# Fitting a minibinder to a DUF4426 protein

The surface in question is a stretch of beta sheet, with a small helical region beside it and an acidic chain end nearby. It mixes exposed aromatic rings with polar side chains, and it belongs to a DUF4426 domain-containing protein from Oceanospirillaceae. A 68-residue minibinder covers it with its first and third helices.

The target sequence: MNVYQFLQTHRSRLIQYLTIGFALLFASLSWAEQKITVGDYEVHYSAFNSSFLQPKVAESYGIQRSKYRGVVNITVLKKGADGKTTPARAFIKGKVKNLIEQTNNLNFRPIIESDAIYHIAEFKISSEDTLTFNLDIQPDPNQPAFPLSFRQAVYPE

The starting binder: DEEEELSEEEAFARFLALLNEFQRARHRGNKKEAQAALRKMQALEKRSKGKPIVRQMFQGVKKKFQQQ

Backbone model:
Amino acid sequence: MNVYQFLQTHRSRLIQYLTIGFALLFASLSWAEQKITVGDYEVHYSAFNSSFLQPKVAESYGIQRSKYRGVVNITVLKKGADGKTTPARAFIKGKVKNLIEQTNNLNFRPIIESDAIYHIAEFKISSEDTLTFNLDIQPDPNQPAFPLSFRQAVYPE
Amino acid sequence: DEEEELSEEEAFARFLALLNEFQRARHRGNKKEAQAALRKMQALEKRSKGKPIVRQMFQGVKKKFQQQ
Repeated sequence: MNVYQFLQTHRSRLIQYLTIGFALLFASLSWAEQKITVGDYEVHYSAFNSSFLQPKVAESYGIQRSKYRGVVNITVLKKGADGKTTPARAFIKGKVKNLIEQTNNLNFRPIIESDAIYHIAEFKISSEDTLTFNLDIQPDPNQPAFPLSFRQAVYPE
Repeated sequence: DEEEELSEEEAFARFLALLNEFQRARHRGNKKEAQAALRKMQALEKRSKGKPIVRQMFQGVKKKFQQQ
């Protein structure tokens, strides 16, 4: 194999890897799914303004309603052998970062309903912004946490 | 494929994705996309009858949208 044949062979693979990496970047910029799959886990993620909650619901969840306060929700579903998903509780740690690189810790807590489990944390919305969430999610205490990073536009309304 | 009965978590997750789509469309001034997202949220709320979190959230969206 000469140098030109080696370069042509690996150039195609490099373009393929760059295309996959570029598509993954676009997938992380696509907010239509807002879901990742890691092994048997489906993780749904989103942030929304606390003002969308009814006052009674916000109070029952211990959330202050304000146009300046956001809620990030992480829902973990485990796919069983039968293909059906069930809710899973997870330990979640993480941070939120604004466009000027100011970082705050997120304090996640579970919300457990009869047959639903959510994980929420509150954060400030000072102005229209695009926030970066960097989380570590551990639904199985006997396995390492896995990372989840996403960006979310937020609005004070 | 036909959407099957959704769990409360799945319904909420889909609602939040539509809410984000709605908010992005509104803030870009795209009224047609915002209305389409709102109609999808309403359809999801109807399909999720008995799922209180989706109903509560959609009531909040309607209240804010009607006031603005």

Nothing here is measured; every structure and every effect on binding is a prediction. Each design makes one or more replacements in the template, meaning the best binder so far.

## 1. Lys64Arg

Does Lys64Arg leave affinity intact? Yes, predicted affinity is about the same. On the binder's third helix, arginine makes the same hydrogen bonds as lysine, to target Ser51 and the backbone of target Glu157. One long, positive side chain stands in for another, and the template keeps lysine.

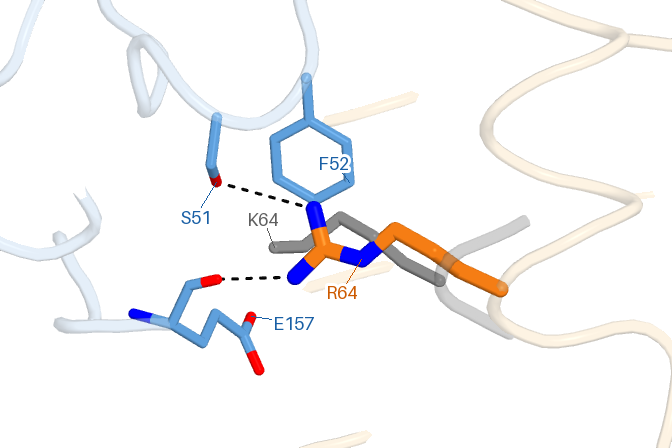
Lys64Arg beside target Ser51, Phe52 and Glu157, with the old side chain gray, the new one orange and target residues blue. These views use one predicted model apiece and draw its polar contacts as dashes; only those that persist from model to model count as bonds in the text.

## 2. Leu19Ile

Would skipping Leu19Ile mean missing a better binder? No, predicted binding declines. Either side chain rests against target Phe52 from the first helix, but binder Phe12 loses target Phe48 while new contacts form elsewhere. Isoleucine branches closer to the backbone and may seat the helix less comfortably.

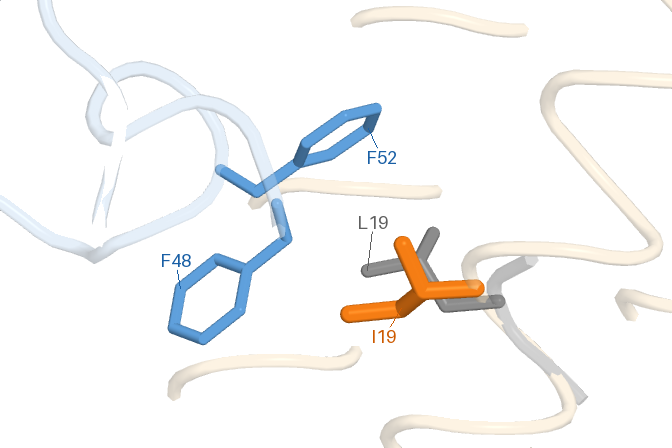
Leu19Ile with target Phe48 and Phe52.

## 3. Arg26Ser, His27Arg and Gln56Gly

Are Arg26Ser, His27Arg and Gln56Gly deleterious together? Yes, predicted binding is far worse. Serine gives up a salt bridge to target Glu157, although the new Arg27 forms one where histidine had a hydrogen bond. Glycine loses the packing against target Val57. Trimming two side chains may cost more than the arginine returns, but their effects cannot be separated.

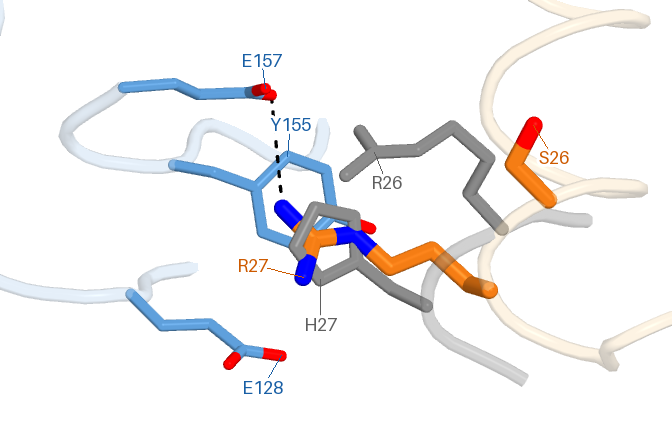
His27Arg and Arg26Ser near target Glu128, Tyr155 and Glu157.

## 4. Leu16Phe

Does Leu16Phe strengthen the binder's hold? No, modelled binding gets weaker. Phenylalanine lies on target Ser46 and Phe48, as leucine does, in the middle of the interface. However, binder Phe12 loses target Phe48, and binder Asn20 loses its hydrogen bonds to target Gln34 and Ser46. The ring seems too bulky for the neighboring helical turns to stay in place.

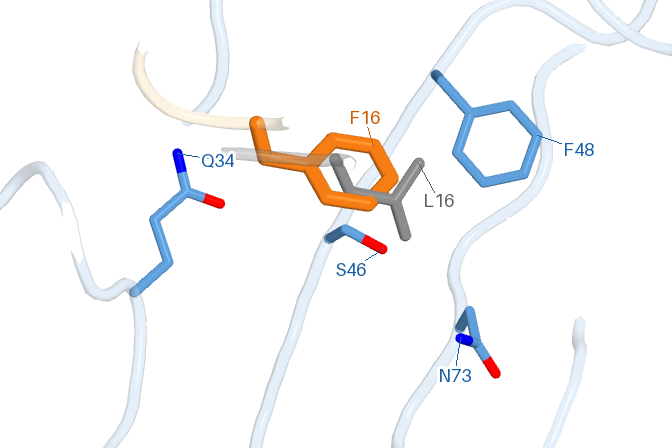
Leu16Phe among target Gln34, Ser46, Phe48 and Asn73.

## 5. His27Tyr, Met57Leu and Lys64Trp

Does affinity survive His27Tyr, Met57Leu and Lys64Trp? No, it is predicted to drop. Both new rings find packing, but position 27 loses its hydrogen bond to target Glu157, and position 64 its bond to target Ser51. Leucine only grazes the hydrophobic patch that methionine covers, formed by target Phe48, Phe52 and Leu53. Any of these losses could contribute.

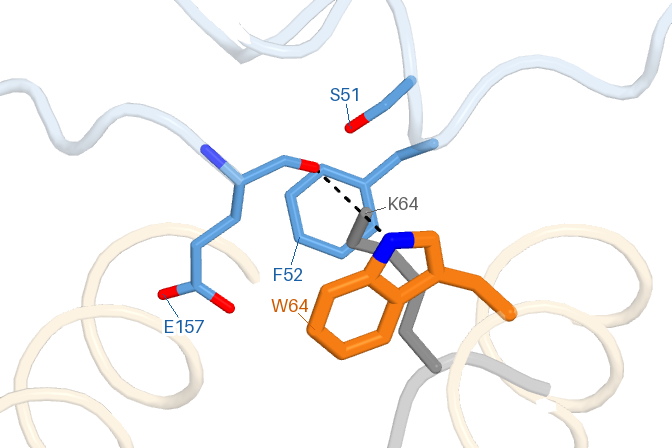
Lys64Trp beside target Ser51, Phe52 and Glu157.

## 6. Met57Ile

Would passing over Met57Ile cost us a better binder? No, it is predicted to bind about the same. Isoleucine keeps target Phe48 and Leu53 but lets go of Phe52, while hydrogen bonds elsewhere are both gained and lost. It apparently covers enough of the patch to substitute. The starting binder remains the template.

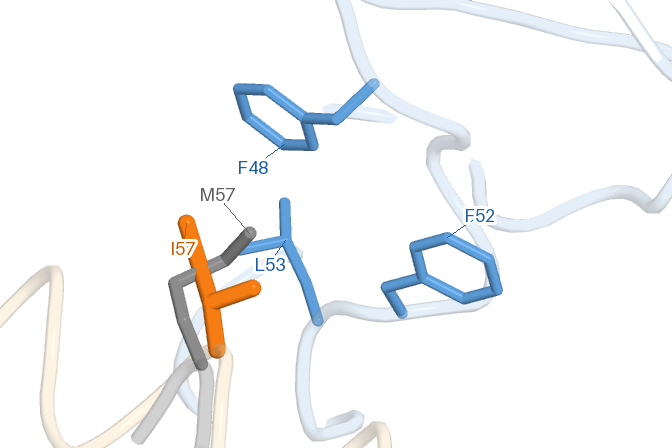
Met57Ile with target Phe48, Phe52 and Leu53.

## 7. Glu9Phe, Phe12Met, Arg24Ile and Met57His

Do Glu9Phe, Phe12Met, Arg24Ile and Met57His harm binding? Yes, the prediction is far worse, and the binder sits differently. Position 9 leaves target Thr75, Leu77 and Pro87 for a site around Tyr61, and position 12 trades target Phe48 and Tyr118 for Leu53 and Val57. Position 24 moves from target Trp31 to Ala153, and His57 loses target Phe48 and Phe52. Changing so much hydrophobic packing plausibly removes what positions the helices.

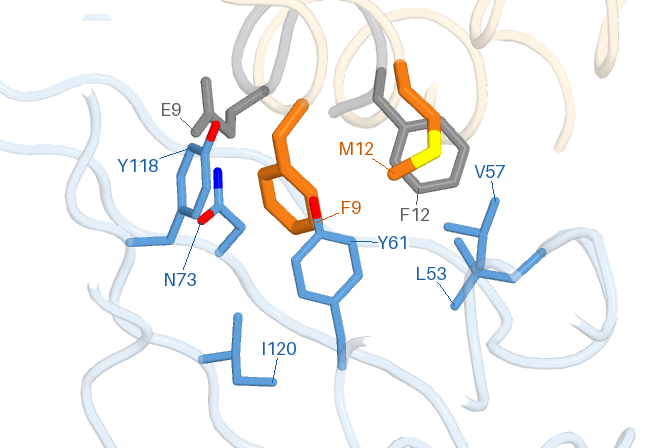
Glu9Phe and Phe12Met, with the old binder laid onto the new pose, near target Leu53, Val57, Tyr61 and Tyr118.

## 8. Asn20Gln

Does Asn20Gln tighten the grip on the target? Yes, predicted binding strengthens. Glutamine carries the same amide on a chain one carbon longer. It keeps hydrogen bonds to target Gln34 and Gln152, gives up the one to Ser46, and adds packing against Gln152. Nearby, binder Gln23 gains a bond to target Asn49. The extra reach may suit this polar part of the sheet, and this design becomes the template.

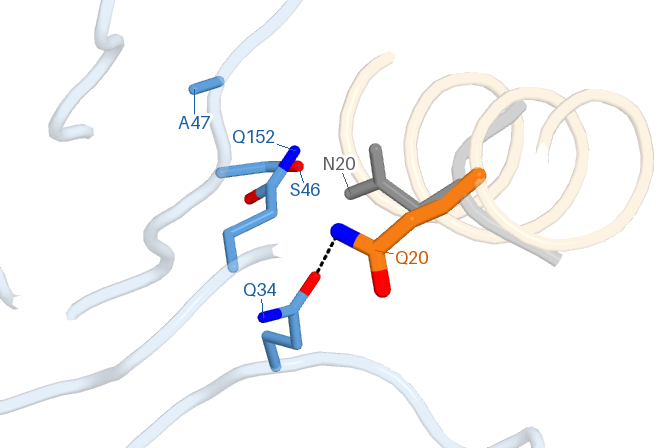
Asn20Gln among target Gln34, Ser46, Ala47 and Gln152.

## 9. Glu9Ser, Gln20Asn, Glu21Gln and Gln56Ser

Is affinity preserved with Glu9Ser, Gln20Asn, Glu21Gln and Gln56Ser? Yes, computed affinity holds roughly level. Ser9 loses target Thr75 and Leu77 but bonds to the backbone of target Ile117, and Asn20 regains target Ser46. Position 21 stays peripheral, while Ser56 rests only on target Gln54. Gains may offset losses, including any cost of returning to asparagine. The template stays.

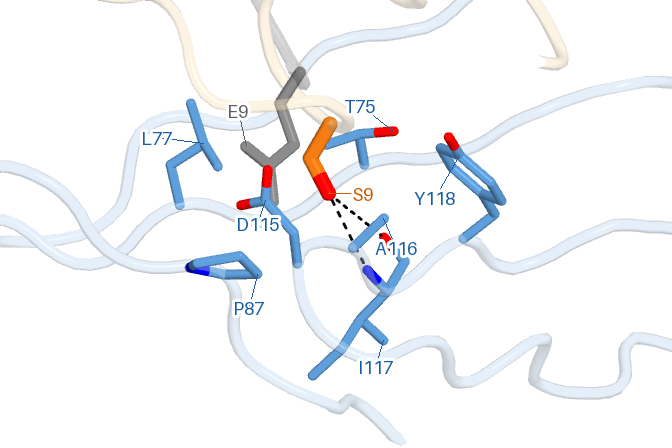
Glu9Ser near target Thr75, Leu77, Pro87, Ala116 and Ile117.

## 10. Glu10His, Glu21Leu and Lys51Ser

Would leaving out Glu10His, Glu21Leu and Lys51Ser mean missing a better binder? Yes, this design is predicted to bind better. Two glutamates that hardly reach the target give way to residues that do: His10 hydrogen-bonds to target Glu42 and touches Leu77, and Leu21 leans on target Trp31. Binder Ser51, in a loop, makes no lasting contact. Removing a negative charge near target Glu42 may help, though no replacement is tested alone. All three enter the template.

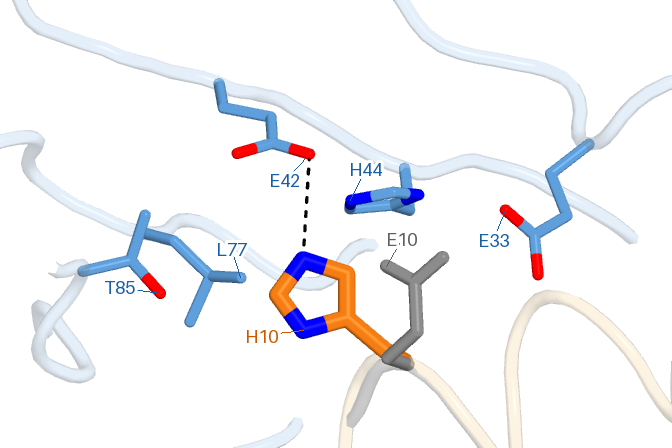
Glu10His near target Glu33, Glu42, His44 and Leu77.

## 11. Lys64Arg

Is Lys64Arg deleterious in this newer template? No, it is predicted to be neutral. Arginine exchanges lysine's packing against target Phe52 and Glu157 for a hydrogen bond to target Ser51. The trade appears even, so lysine stays.

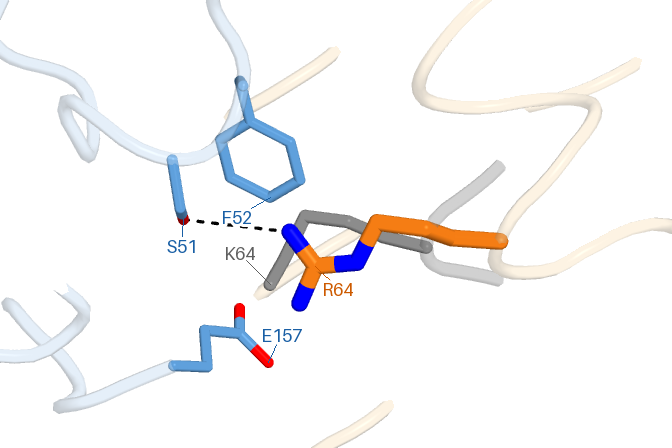
Lys64Arg with target Ser51, Phe52 and Glu157.

## 12. Glu8Phe, Glu9Leu, Leu19Met and Gln23Val

Do Glu8Phe, Glu9Leu, Leu19Met and Gln23Val strengthen the hold? No, modelled binding is much weaker. Phe8 keeps target Ala116 and Met19 adds target Phe48, but Leu9 slides from target Thr75 and Leu77 to Thr86 and Pro87. Valine cannot make glutamine's hydrogen bonds to target Asn49 and Glu157, and binder Phe12 loses packing too. A greasier first helix seems a poor match for this partly polar surface.

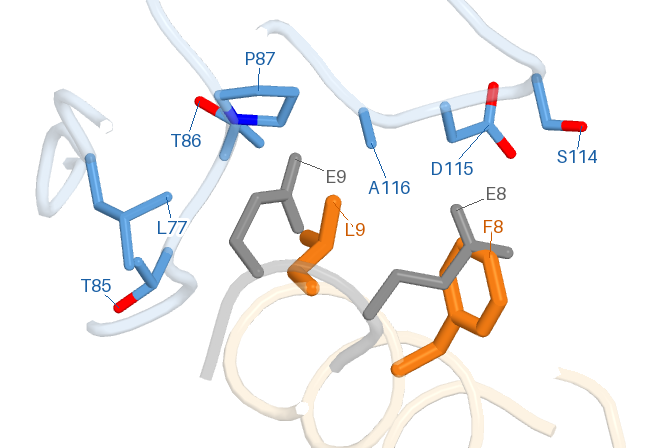
Glu9Leu and Glu8Phe near target Leu77, Thr86, Pro87 and Ala116.

## 13. Ala13Ile, Arg24Asp and His27Arg

Do Ala13Ile, Arg24Asp and His27Arg leave affinity intact? No, predicted affinity falls sharply, and the binder shifts. Ile13 touches target Thr75 as well as His44, while binder His10 loses target Glu42 and Leu77. Asp24, like the arginine it replaces, makes little contact, and Arg27 lacks histidine's bond to target Glu157. Extra bulk at position 13 may push the helix aside, though the charge reversal at 24 could also matter.

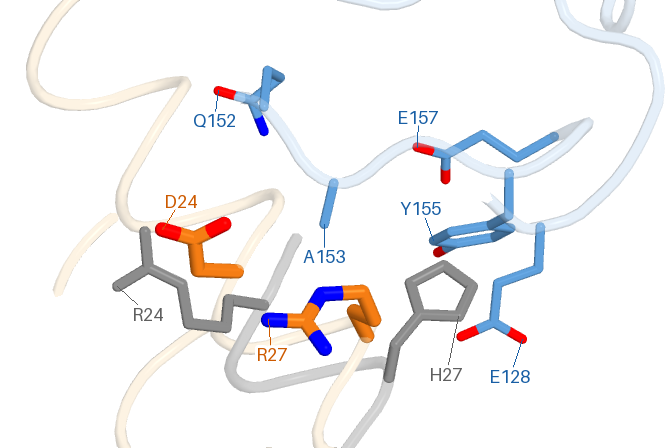
His27Arg and Arg24Asp near target Gln152, Ala153, Tyr155 and Glu157.

## 14. Phe22Trp, Met57Ile and Lys64Arg

Would we overlook a better binder by skipping Phe22Trp, Met57Ile and Lys64Arg? No, expected binding is about the same. Tryptophan reaches target Phe52 from a position that had no stable contact, and Ile57 keeps target Phe48 and Leu53. Arg64, however, loses lysine's contacts. These changes may cancel, and none is adopted.

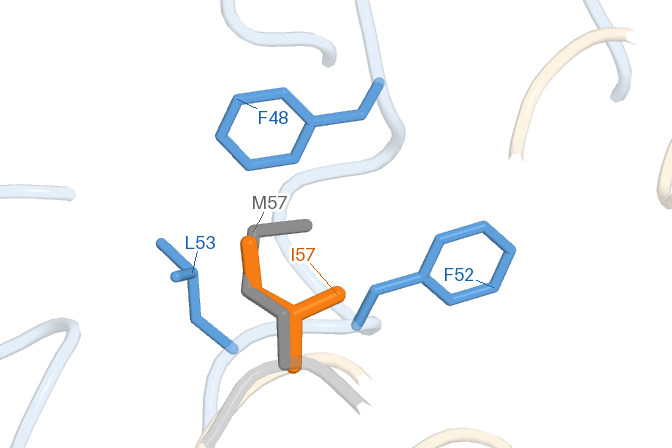
Met57Ile beside target Phe48, Phe52 and Leu53.

## 15. Ala17Pro, His27Arg, Gly60Glu and Lys64Arg

Are Ala17Pro, His27Arg, Gly60Glu and Lys64Arg harmful to binding? No, together they are predicted to be advantageous. Pro17 meets target Gln34 and Glu60 lies against target Phe52, both from positions that had only glancing contact. Arg27 forms salt bridges with target Glu128 and Glu157. Arg64 also pairs with target Glu157 and hydrogen-bonds to target Ser51, despite sitting near the target's positive Arg65. Binder Arg26 gives up its own salt bridge.

The arginines complement this acidic corner, yet Lys64Arg alone is neutral twice, and His27Arg appears in two much poorer designs. Any benefit from them probably depends on their surroundings. All four replacements join the template.

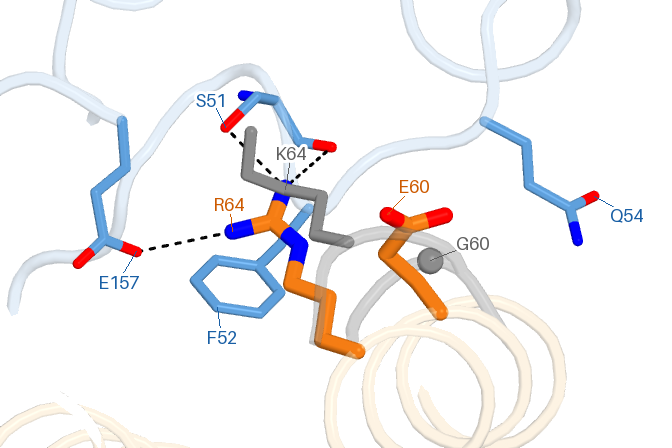
Lys64Arg and Gly60Glu with target Ser51, Phe52, Gln54 and Glu157.

## 16. Glu8Gln, Leu16Glu and Gln56Arg

Do Glu8Gln, Leu16Glu and Gln56Arg improve the grip? No, predicted binding is far weaker, with no reliable placement from which to read new contacts. In the template, Glu8 is peripheral, Leu16 covers target Ser46, Phe48 and Asn73, and Gln56 lies along target Leu53, Gln54 and Val57. Burying a charge at position 16 is a plausible but unproven cause.

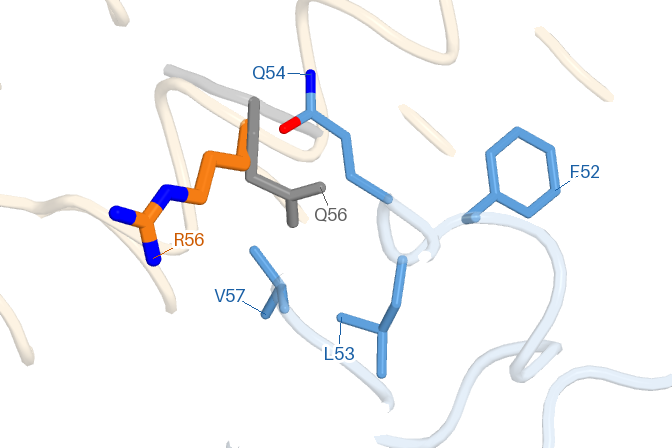
Gln56Arg with target Phe52, Leu53, Gln54 and Val57.

## 17. Arg14Leu, Gln56Leu and Glu60Gly

Does affinity withstand Arg14Leu, Gln56Leu and Glu60Gly? No, it is predicted to drop steeply, and the binder's position is too uncertain for contacts to explain why. Arg14 scarcely meets the target in the template. The other replacements remove an amide beside target Gln54 and a side chain resting on target Phe52, which might loosen the third helix, although earlier templates manage with Gly60.

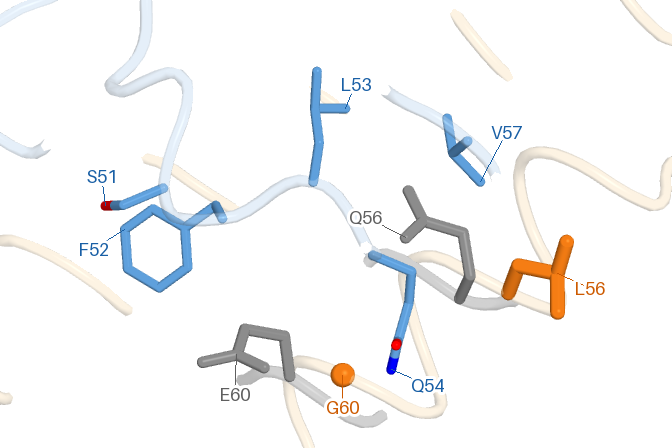
Gln56Leu and Glu60Gly near target Phe52, Leu53, Gln54 and Val57.

## 18. Glu8Leu, Gln20Asn, Gln23Thr and Gln56Gly

Would omitting Glu8Leu, Gln20Asn, Gln23Thr and Gln56Gly mean missing a better binder? No, predicted binding is about the same. Thr23 loses the hydrogen bonds to target Asn49 and Glu157, and Gly56 gives up most of glutamine's contact. Asn20 swaps target Gln34 for the backbone of Ala47. New packing may compensate, with Leu8 on target Ala116, binder Leu19 on target Phe48 and binder Ile53 on target Val57. The template is unchanged.

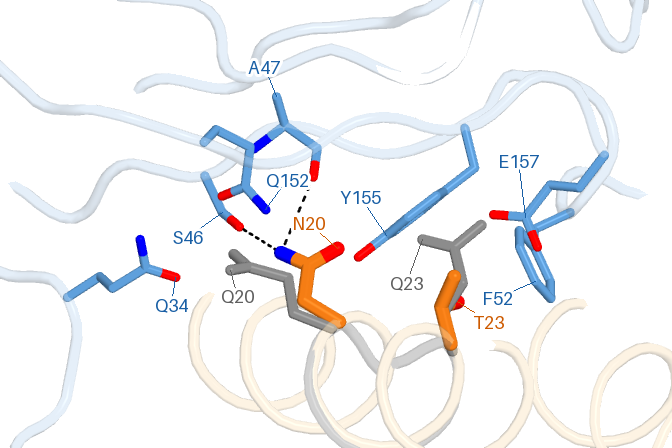
Gln20Asn and Gln23Thr among target Gln34, Ser46, Ala47, Gln152, Tyr155 and Glu157.

## The final binder and what the target wants

Design 15 is the best overall, predicted to bind far better than the start and with a confidently modelled interface. It carries Glu10His, Ala17Pro, Asn20Gln, Glu21Leu, His27Arg, Lys51Ser, Gly60Glu and Lys64Arg.

Its sequence: DEEEELSEEHAFARFLPLLQLFQRARRRGNKKEAQAALRKMQALEKRSKGSPIVRQMFQEVKKRFQQQ

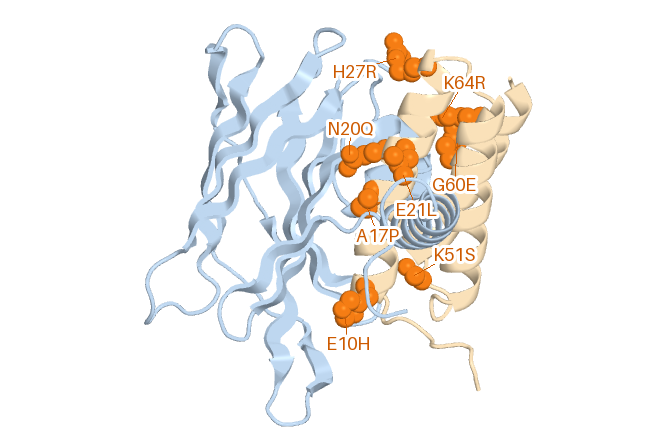
The whole final complex, with the target pale blue, the binder pale orange and side chains that differ from the start as orange spheres.

The predictions favor a closely fitted hydrophobic center, with binder Phe12, Leu16, Leu19, Met57 and Val61 around target Phe48 and Phe52. Shape matters here: leucine beats phenylalanine at 16 and isoleucine at 19, whereas 57 accepts isoleucine.

Around that center they favor polar partners. Glutamine at binder position 20, facing target Gln34 and Gln152, is the only replacement to help on its own, though asparagine serves in some combinations. Histidine at 10 near target Glu42, proline at 17, glutamate at 60 and arginines at 27 and 64 near target Glu157 are supported only as parts of groups. Positions 9, 23 and 56 can take smaller side chains in suitable company.

The predictions argue against extra bulk at position 16 and, less directly, against charge there or a larger residue at 13. They also discourage swapping several polar contacts for hydrophobic ones at once.